Target, acyl-CoA thioesterase from Alphaproteobacteria: MTSRTDFAFLFPLRVRWAECDGQGIVFNANYFAFYDHAIWEWTRALGYRTWETAPQFVTAHAECDFKAPARFDDELLIGVRVARFGTKSMEVRTAVFRGEETLNIGKLNYVYVSAGTVEPAAIPADLIDRVTAFERVKPERK

Starting minibinder: MKRYIELEVIKEGLEEGGYRLPVDPLSPNPSLGEVVEVLKEKYPEVFKNPDHTIKLTFDYDYDIDD

Modelled complex:
């Protein structure tokens, strides 16, 4: 069960026409793009100022449960939090809200890679500590 | 080596379809936003129904420690 209050980070986003079909309904694939944008903004909120100096992850899995549609001009809040850290992996939970209504819920699995490489590596302890200090619901460890 | 992103569409707990989207081997780390743009063009009907689950699985050489 996902609650809006689980998220220390909620990114505001107003739906633009370019994100919608001809009926003004957001294409469901576009919610993954909303997640991607909100996750970068969450990374900035942790204190990472540039993409080049931020920790680098690759996406291993992404899924979205679609509950109700967003429409052109909706004011949305995109929640982002880390639910779990593995040795090399990070499970991010996302959700899109319109007021109190949950429109969709996401689960994304990322793998940490060393800067300048695509080799999986153990997530630095200082990154785990920074995220844990930030999150309202503390990430689990596995 | 071939690399793919697997798209699964699940409705009422049952997989309704599976698709593969090949990834350029020289760009092994596509962003989720880049993938979304291709999916919207190639499979627009998949993304118009709000009562289902969509899963994207990236077929990389990485092991996930879960």
């Amino acid at each position: 069960m996902t609650s809006r209050t689980d998220f220390a980070f909620l990114f505001p986003l107003r739906v633009r026409w370019a994100e919608c079909d001809g009926q003004g309904i957001v294409f469901n694939a576009n919610y993954f793009a909303f997640y991607d944008h909100a996750i970068w903004e969450w990374t900035r909120a942790l204190g990472y100022r540039t993409w080049e100096t931020a920790p680098q992850f690759v996406t291993a899995h992404a899924e979205c449960d679609f509950k109700a549609p967003a429409r052109f001009d909706d004011e949305l809040l995109i929640g982002v939090r880390v639910a779990r850290f593995g040795t090399k992996s990070m499970e991010v939970r996302t959700a899109v809200f319109r007021g109190e209504e949950t429109l969709n819920i996401g689960k994304l699995n990322y793998v940490y890679v060393s800067a300048g490489t695509v080799e999986p590596a153990a997530i630095p302890a200082d990154l785990i500590d920074r995220v844990t200090a930030f999150e309202r619901v503390k990430p689990e460890r596995k | 080596m071939k690399r793919y992103i697997e798209l699964e569409v699940i409705k009422e707990g049952l997989e309704e379809g599976g698709y593969r989207l090949p990834v350029d081997p020289l760009s092994p780390n596509p962003s989720l936003g880049e993938v979304v743009e291709v999916l919207k063009e190639k499979y627009p009907e998949v993304f118009k129904n709000p009562d289902h689950t969509i899963k994207l699985t990236f077929d990389y050489d990485y092991d996930i420690d879960d």

All structures and binding changes here are computed predictions, not measurements.

## Variant 1

After the binder replacements His52Tyr/Asp61Ser/Tyr62Phe, does predicted binding go down?

Result: No, it stays about level, and the starting design remains the current lead. In that design, His52 pairs its backbone with target Phe66, and Asp61 has no steady partner. Tyr62 lies against target Val58, Val118 and Pro120 and hydrogen-bonds to the Val118 backbone. The variant cannot be placed reliably, so its contacts are unknown.

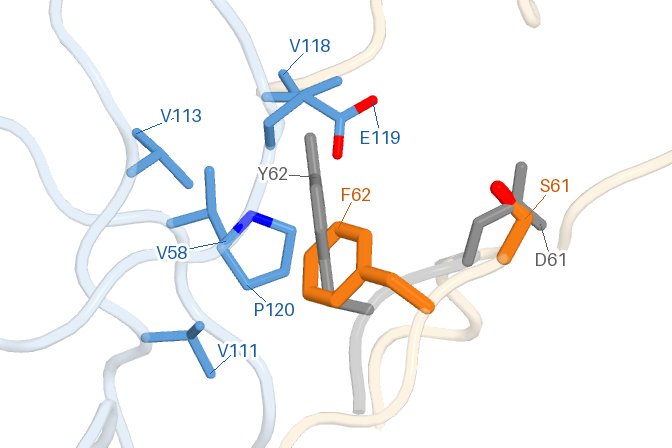
Tyr62Phe and Asp61Ser near target Val58, Val118 and Pro120, with old side chains gray, new ones orange and target residues blue. Dashes in these pictures mark polar contacts in a single prediction; some don't hold up in repeat predictions, and the text doesn't count them.

## Variant 2

Comment on whether Ser31Ala/Pro50Arg/Phe58His favours or disfavours binding.

Result: It disfavours predicted binding. In the lead, loop residues Ser31 and Pro50 respectively graze target Asp36 and rest on target Pro69, while strand residue Phe58 covers target Thr59 and Ala60. Polar histidine may suit that patch less well, but the variant's position is too uncertain to assign blame.

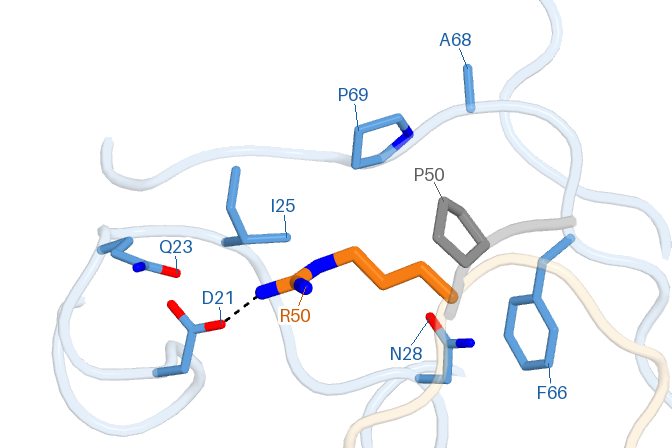
Pro50Arg near target Phe66, Ala68 and Pro69.

## Variant 3

With Leu32Tyr/Lys55Tyr, is binding tightened or loosened?

Result: Loosened, by the look of the prediction. The lead's helix sets Leu32 against target Phe32 and Ala62, and its strand lays Lys55 along target His61 and Glu63. Tyrosine could crowd the first site, though no dependable bound structure emerges to confirm this.

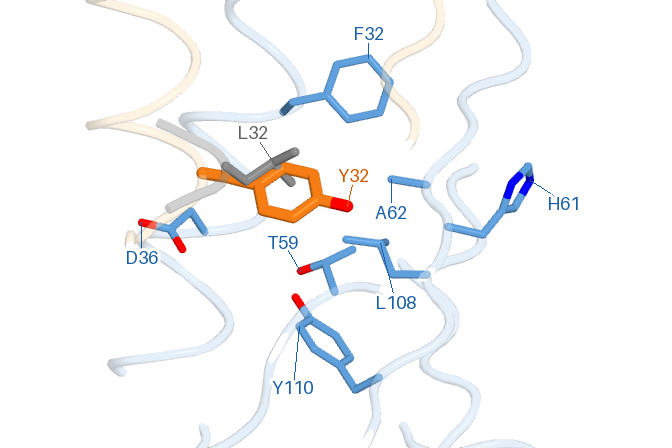
Leu32Tyr among target Phe32, Asp36 and Ala62.

## Variant 4

Does Thr53Met/Phe58Leu favour binding or disfavour it?

Result: Neither, the model suggests, and the lead stands. Methionine lacks the hydroxyl with which Thr53 can bond to target Asp65, and leucine offers target Thr59 and Ala60 less surface than Phe58. With the variant's placement unresolved, the tie is weak evidence that either is harmless.

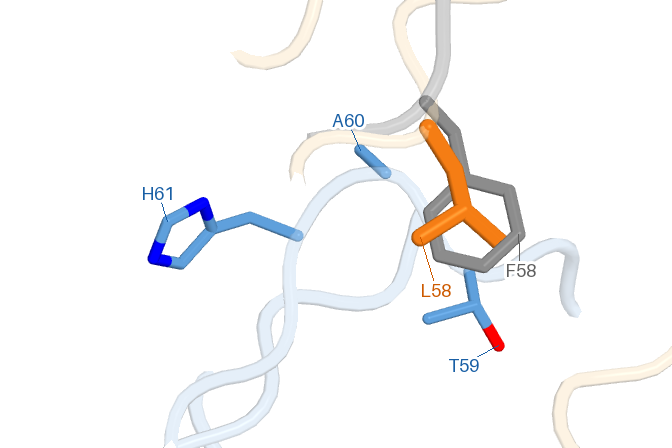
Phe58Leu beside target Thr59, Ala60 and His61.

## Variant 5

Does predicted binding drop after Gly33Ser/His52Val?

Result: No, it rises, and this becomes the current lead. In the helix, Gly33 only brushes target Asp36, whereas serine hydrogen-bonds to it through both backbone and side chain. In the strand, Val52 keeps the backbone pairing with target Phe66 and adds nonpolar contact with it. Either replacement could account for the gain.

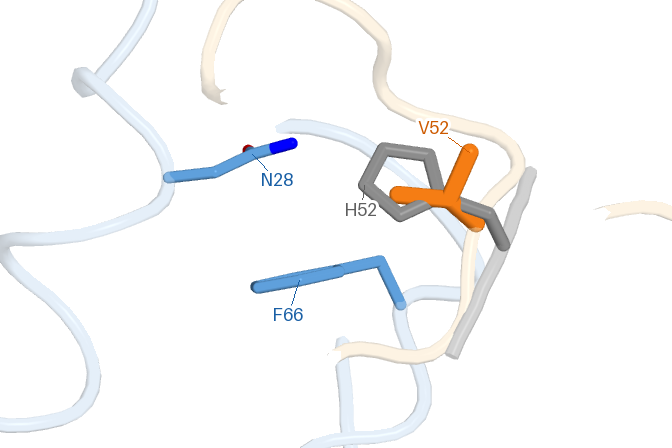
His52Val near target Asn28 and Phe66.

## Variant 6

Comment on the effect of Asp51Val on binding.

Result: It favours predicted binding and is carried forward. Asp51, in the binder's strand, has no lasting contact, but valine settles against target Phe66. A nonpolar, strand-friendly side chain probably suits that aromatic ring better than a carboxylate does. Binder Leu32 also regains contact with target Phe32, lost in the previous step.

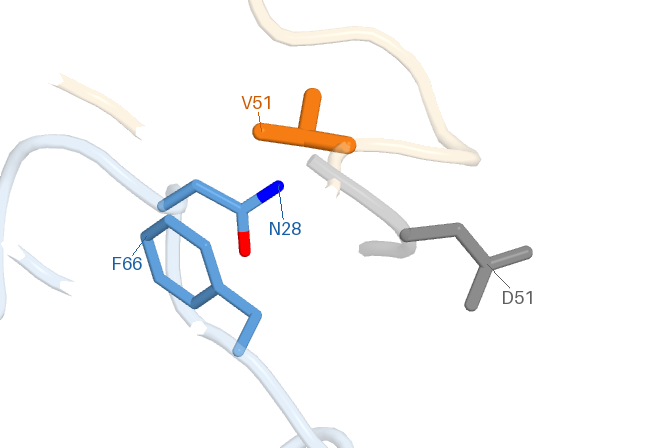
Asp51Val beside target Phe66 and Asn28.

## Variant 7

Is binding tighter or looser with Val51Asp/Leu56Val/Tyr62Ile?

Result: Far looser, as modelled. Restoring Asp51 nearly abolishes its contact with target Phe66, undoing a helpful replacement. Val56 still meets target Phe32 and pairs with Ala62, but loses the backbone bond to target His61. Ile62, like the tyrosine, touches target Pro120. The reversal probably explains some of the loss.

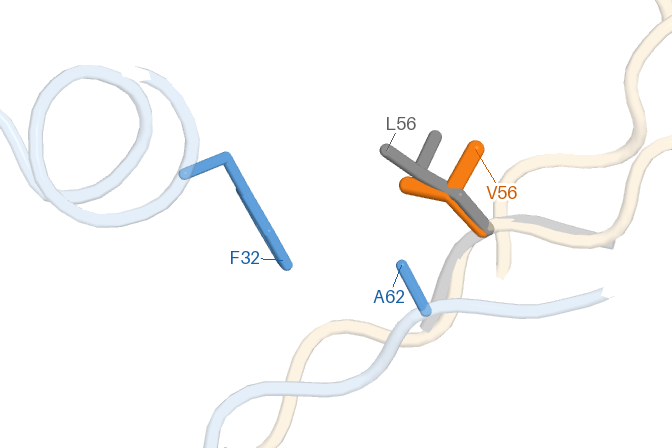
Leu56Val against target Phe32 and Ala62.

## Variant 8

Does Phe47Arg help binding or hinder it?

Result: It greatly hinders predicted binding. Loop residue Phe47 rests on target Ala29 and bonds through its backbone to target Asn28. Arginine gives up both and leans on target Phe27, while the binder's helix loses contacts with target Phe32, Ala33 and Asp36. The aromatic ring may help seat the loop and helix together.

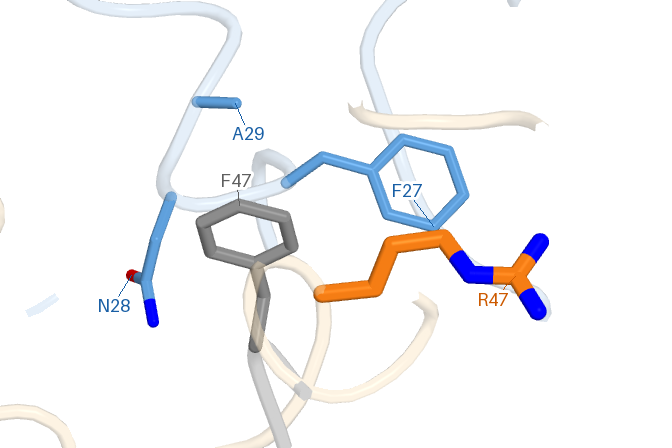
Phe47Arg near target Phe27, Asn28 and Ala29.

## Variant 9

After Val51Ile/Asp66His, does predicted binding fall?

Result: Yes, steeply. The binder's terminal Asp66 nestles into the target's Gly86 to Ser89 turn, hydrogen-bonding to the backbone of Thr87, Lys88 and Ser89 and to the Ser89 side chain. Histidine loses all this and merely skims target Lys142. A carboxylate likely fits the turn's donors better, but Ile51 also slips from target Phe66, so both may contribute.

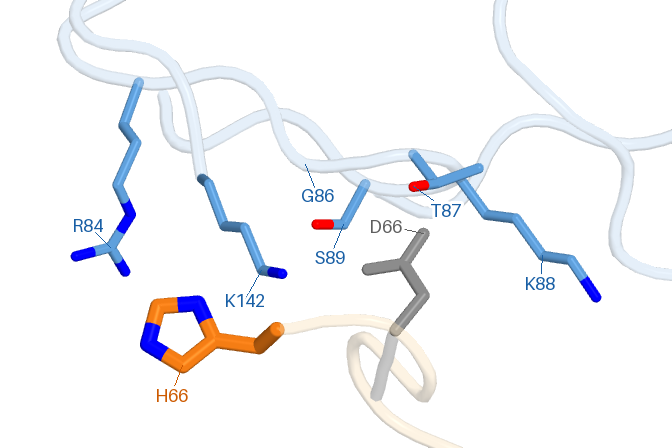
Asp66His by target Thr87, Lys88, Ser89 and Lys142.

## Variant 10

Comment on how Val36Ile/Phe47Thr/Ile64Leu affects binding.

Result: It strongly disfavours predicted binding. In the helix, Ile36 keeps valine's contacts with target Ala29 and Phe32 but loses Ala33. Thr47 still reaches target Asn28 and Ala29, and Leu64 in the tail retains target Val111 but leaves Ala60. These modest shifts do not fully explain so large a drop.

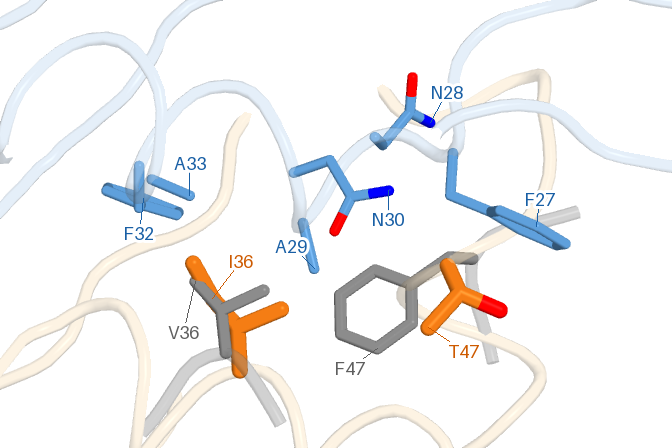
Val36Ile and Phe47Thr near target Asn28, Ala29, Phe32 and Ala33.

## Variant 11

With Val52Lys/Tyr62Phe/Ile64Thr, does binding tighten or loosen?

Result: It is predicted to tighten, giving a new lead. Each position keeps its partners: Lys52 pairs with the backbone of target Phe66, Phe62 touches target Pro120, and Thr64 meets target Ala60 and Val111. Binder Asn29 picks up target Val58, but the contacts offer no clear cause for the gain.

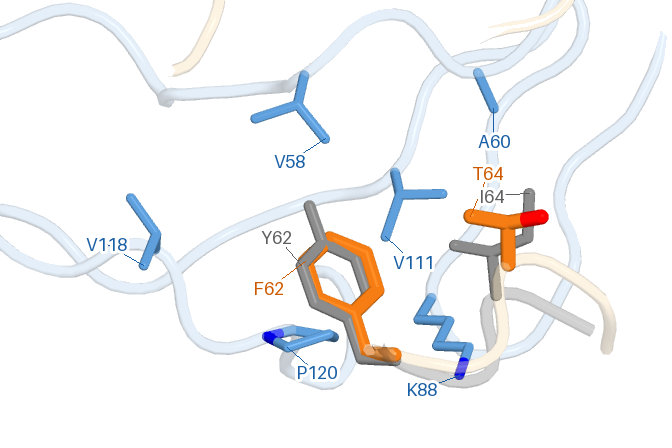
Tyr62Phe and Ile64Thr near target Ala60, Val111 and Pro120.

## Variant 12

Does Thr57Ser/Phe58Leu/Phe62Met favour or disfavour binding?

Result: Disfavours it, in the prediction. Ser57 preserves the hydrogen bond to target His61, and Met62 adds target Val58 to its Pro120 contact. Leu58 keeps its backbone pairing but no longer covers target Thr59 and Ala60. That is a plausible cause, although Phe58Leu also appears in the earlier, uncertain tie.

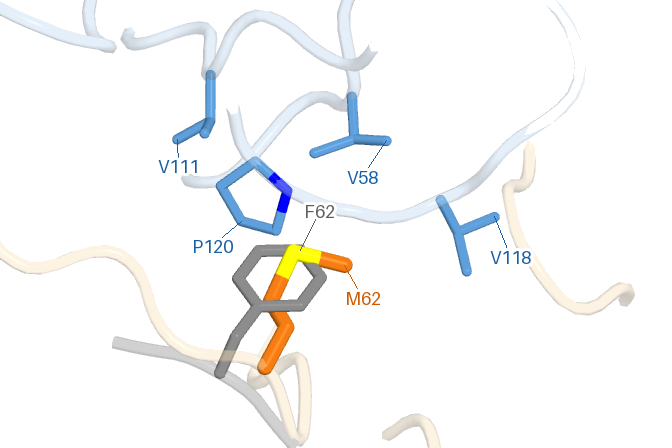
Phe62Met among target Val58, Val118 and Pro120.

## Variant 13

Does Gly18Thr/Lys55Ile/Asp65Ser lower predicted binding?

Result: No, it raises it, and all three join the lead. Position 18 has no steady target contact either way. Ile55 stays on target Glu63 but leaves His61, which also loses its hydrogen bonds to binder Leu56 and Thr57. Ser65 forms a backbone bond to target Lys88, which aspartate hardly reaches. Better tail anchoring or isoleucine's preference for strands could be responsible.

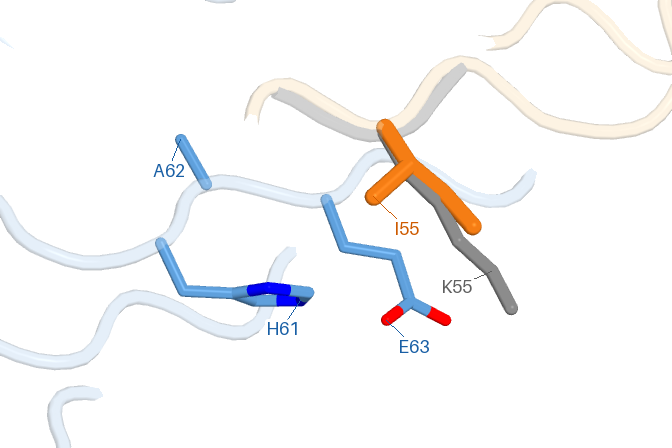
Lys55Ile beside target His61, Ala62 and Glu63.

## Variant 14

Comment on what Thr53Ala/Ile54Gly/Asp63Ala does to binding.

Result: It sharply weakens predicted binding, and no trustworthy complex is found. In the lead, Thr53 bonds to target Asp65 and Asp63's backbone to target Lys88. Ile54 pairs with target Cys64 and sits among Asn28, Phe32 and Phe66. Glycine would leave that site empty and could slacken the strand, though its share of the loss is unknown.

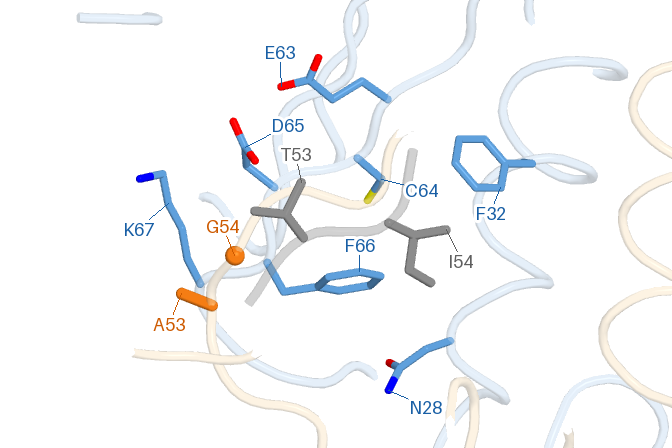
Ile54Gly and Thr53Ala, laid onto the earlier design's pose, near target Phe32, Asp65 and Phe66.

## Variant 15

Is binding tightened or loosened by Leu32Asn/Ser33Met/Asn49Gly?

Result: Loosened, according to the model. Asn32 gains hydrogen bonds to target Asp36 but loses leucine's contact with target Ala62. Met33 reaches target Ala33 at the cost of serine's side-chain bond to Asp36, and Gly49 drops the loop's bond to target Asn28. The new contacts apparently fail to repay those lost.

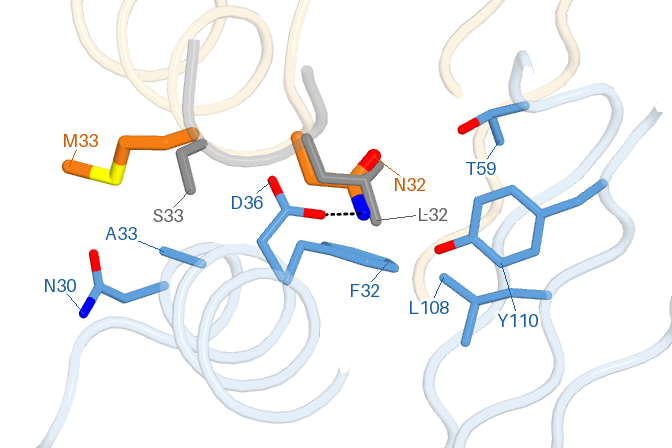
Leu32Asn and Ser33Met near target Phe32, Ala33 and Asp36.

## Variant 16

Does Leu32Asp/Lys40Arg/Ile54Val work for binding or against it?

Result: Heavily against it, as computed. Asp32 bonds to target Thr59 but abandons target Phe32 and Ala62 and brings a negative charge close to target Asp36, probably causing repulsion. Arg40 keeps target Phe27 but loses lysine's hydrogen bond to Asn30. The shorter Val54 holds target Phe32 and Phe66 but falls short of Asn28.

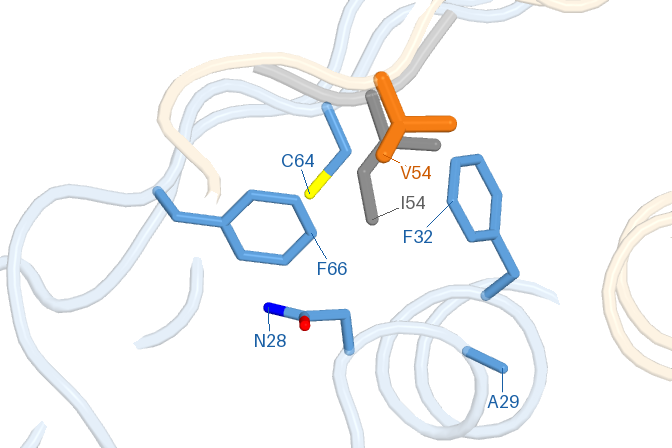
Ile54Val among target Asn28, Phe32 and Phe66.

## Variant 17

After Lys2Ile/Val36Ala, is predicted binding weaker?

Result: No, it is stronger, and this takes over as the current lead. Position 2 makes no stable target contact before or after. Val36 presses on target Ala29, Phe32 and Ala33, whereas alanine just grazes the two alanines. Yet binder Leu32 now reaches target Thr59 and Leu108, and Ser33 sits against target Asp36. The smaller side chain may let the helix settle better, although binder Phe47 and Asn49 lose their bonds to target Asn28.

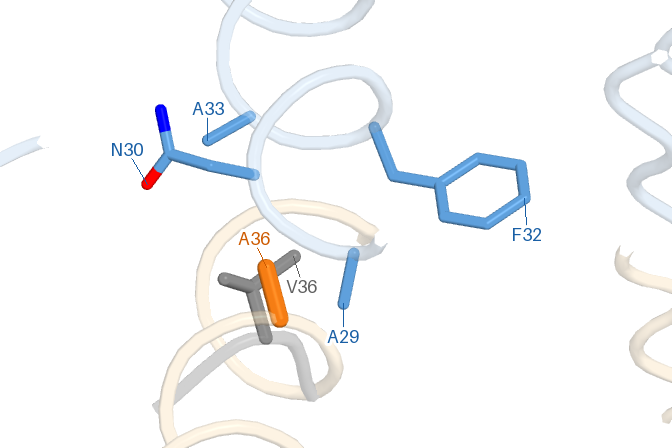
Val36Ala facing target Ala29, Phe32 and Ala33.

## Variant 18

Comment on whether Glu6Lys/Glu37Lys/Pro44Ala helps or harms binding.

Result: It does neither in the prediction, so the lead is unchanged. Strand position 6 and helix position 37 have no consistent target partner with either charge, and loop position 44 only skims target Phe27 as proline or alanine. All three seem too peripheral to matter much.

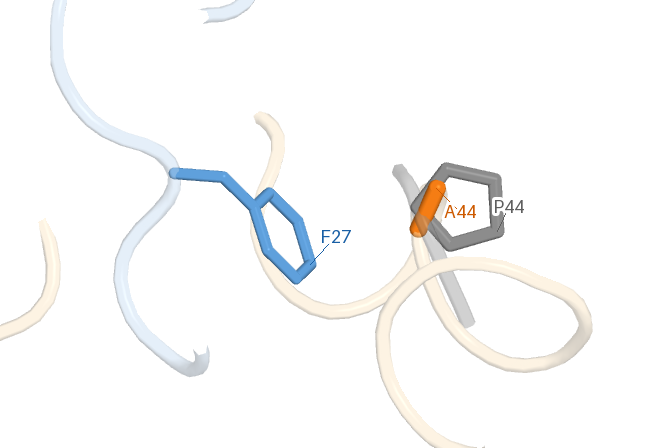
Pro44Ala near target Phe27.

## Variant 19

With Phe58Ile, is binding tighter or looser?

Result: Looser, by prediction, so it is not kept. Isoleucine preserves the backbone pairing with target Ala60 and the contact with target Thr59, but no longer rests on Ala60. Binder Leu32 also loses target Thr59 and Ala62. The broad ring probably covers this stretch better than a branched side chain.

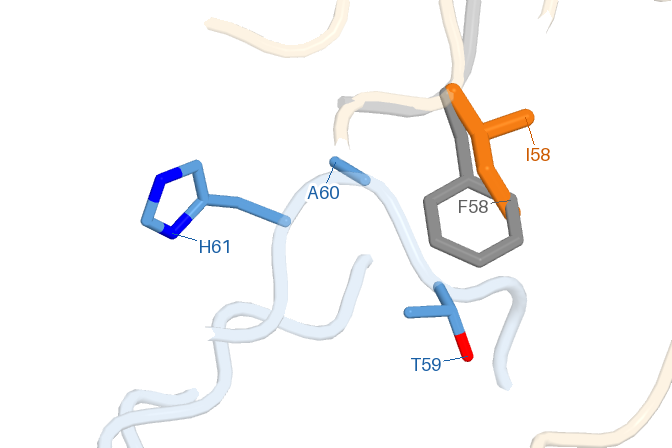
Phe58Ile beside target Thr59, Ala60 and His61.

## What the target wants

The best design is Variant 17, with a confidently modelled interface and far better predicted binding than the start: MIRYIELEVIKEGLEEGTYRLPVDPLSPNPSLSEVAEVLKEKYPEVFKNPVKTIILTFDYDFDTSD

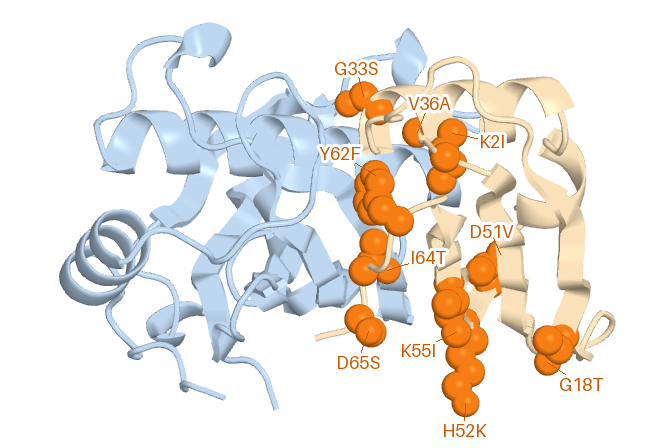
The final complex, with the target pale blue, the binder pale orange and side chains that differ from the start as orange spheres.

The predictions favour a binder strand whose positions 52, 54, 56 and 58 pair with the backbone of target Phe66, Cys64, Ala62 and Ala60. Its side chains should supply nonpolar cover: Val51 and Ile54 on target Phe66, Ile54 and Leu56 on target Phe32, and an aromatic Phe58 over target Thr59 and Ala60. Single replacements directly support Val51 and Phe58, as well as Phe47 in the preceding loop.

In the binder's helix, they favour hydrophobic Leu32, a small hydrogen-bonding Ser33 facing target Asp36, a small residue at 36, and Lys40 reaching target Asn30. In the tail, they favour Asp66 in the target's Gly86 to Ser89 turn. These preferences are less certain because they come from combined replacements.

The predictions argue against arginine at binder position 47, aspartate at 51 and isoleucine at 58. More tentatively, they argue against polar or negative residues at 32, shrinking Ile54, and removing the carboxylate at 66.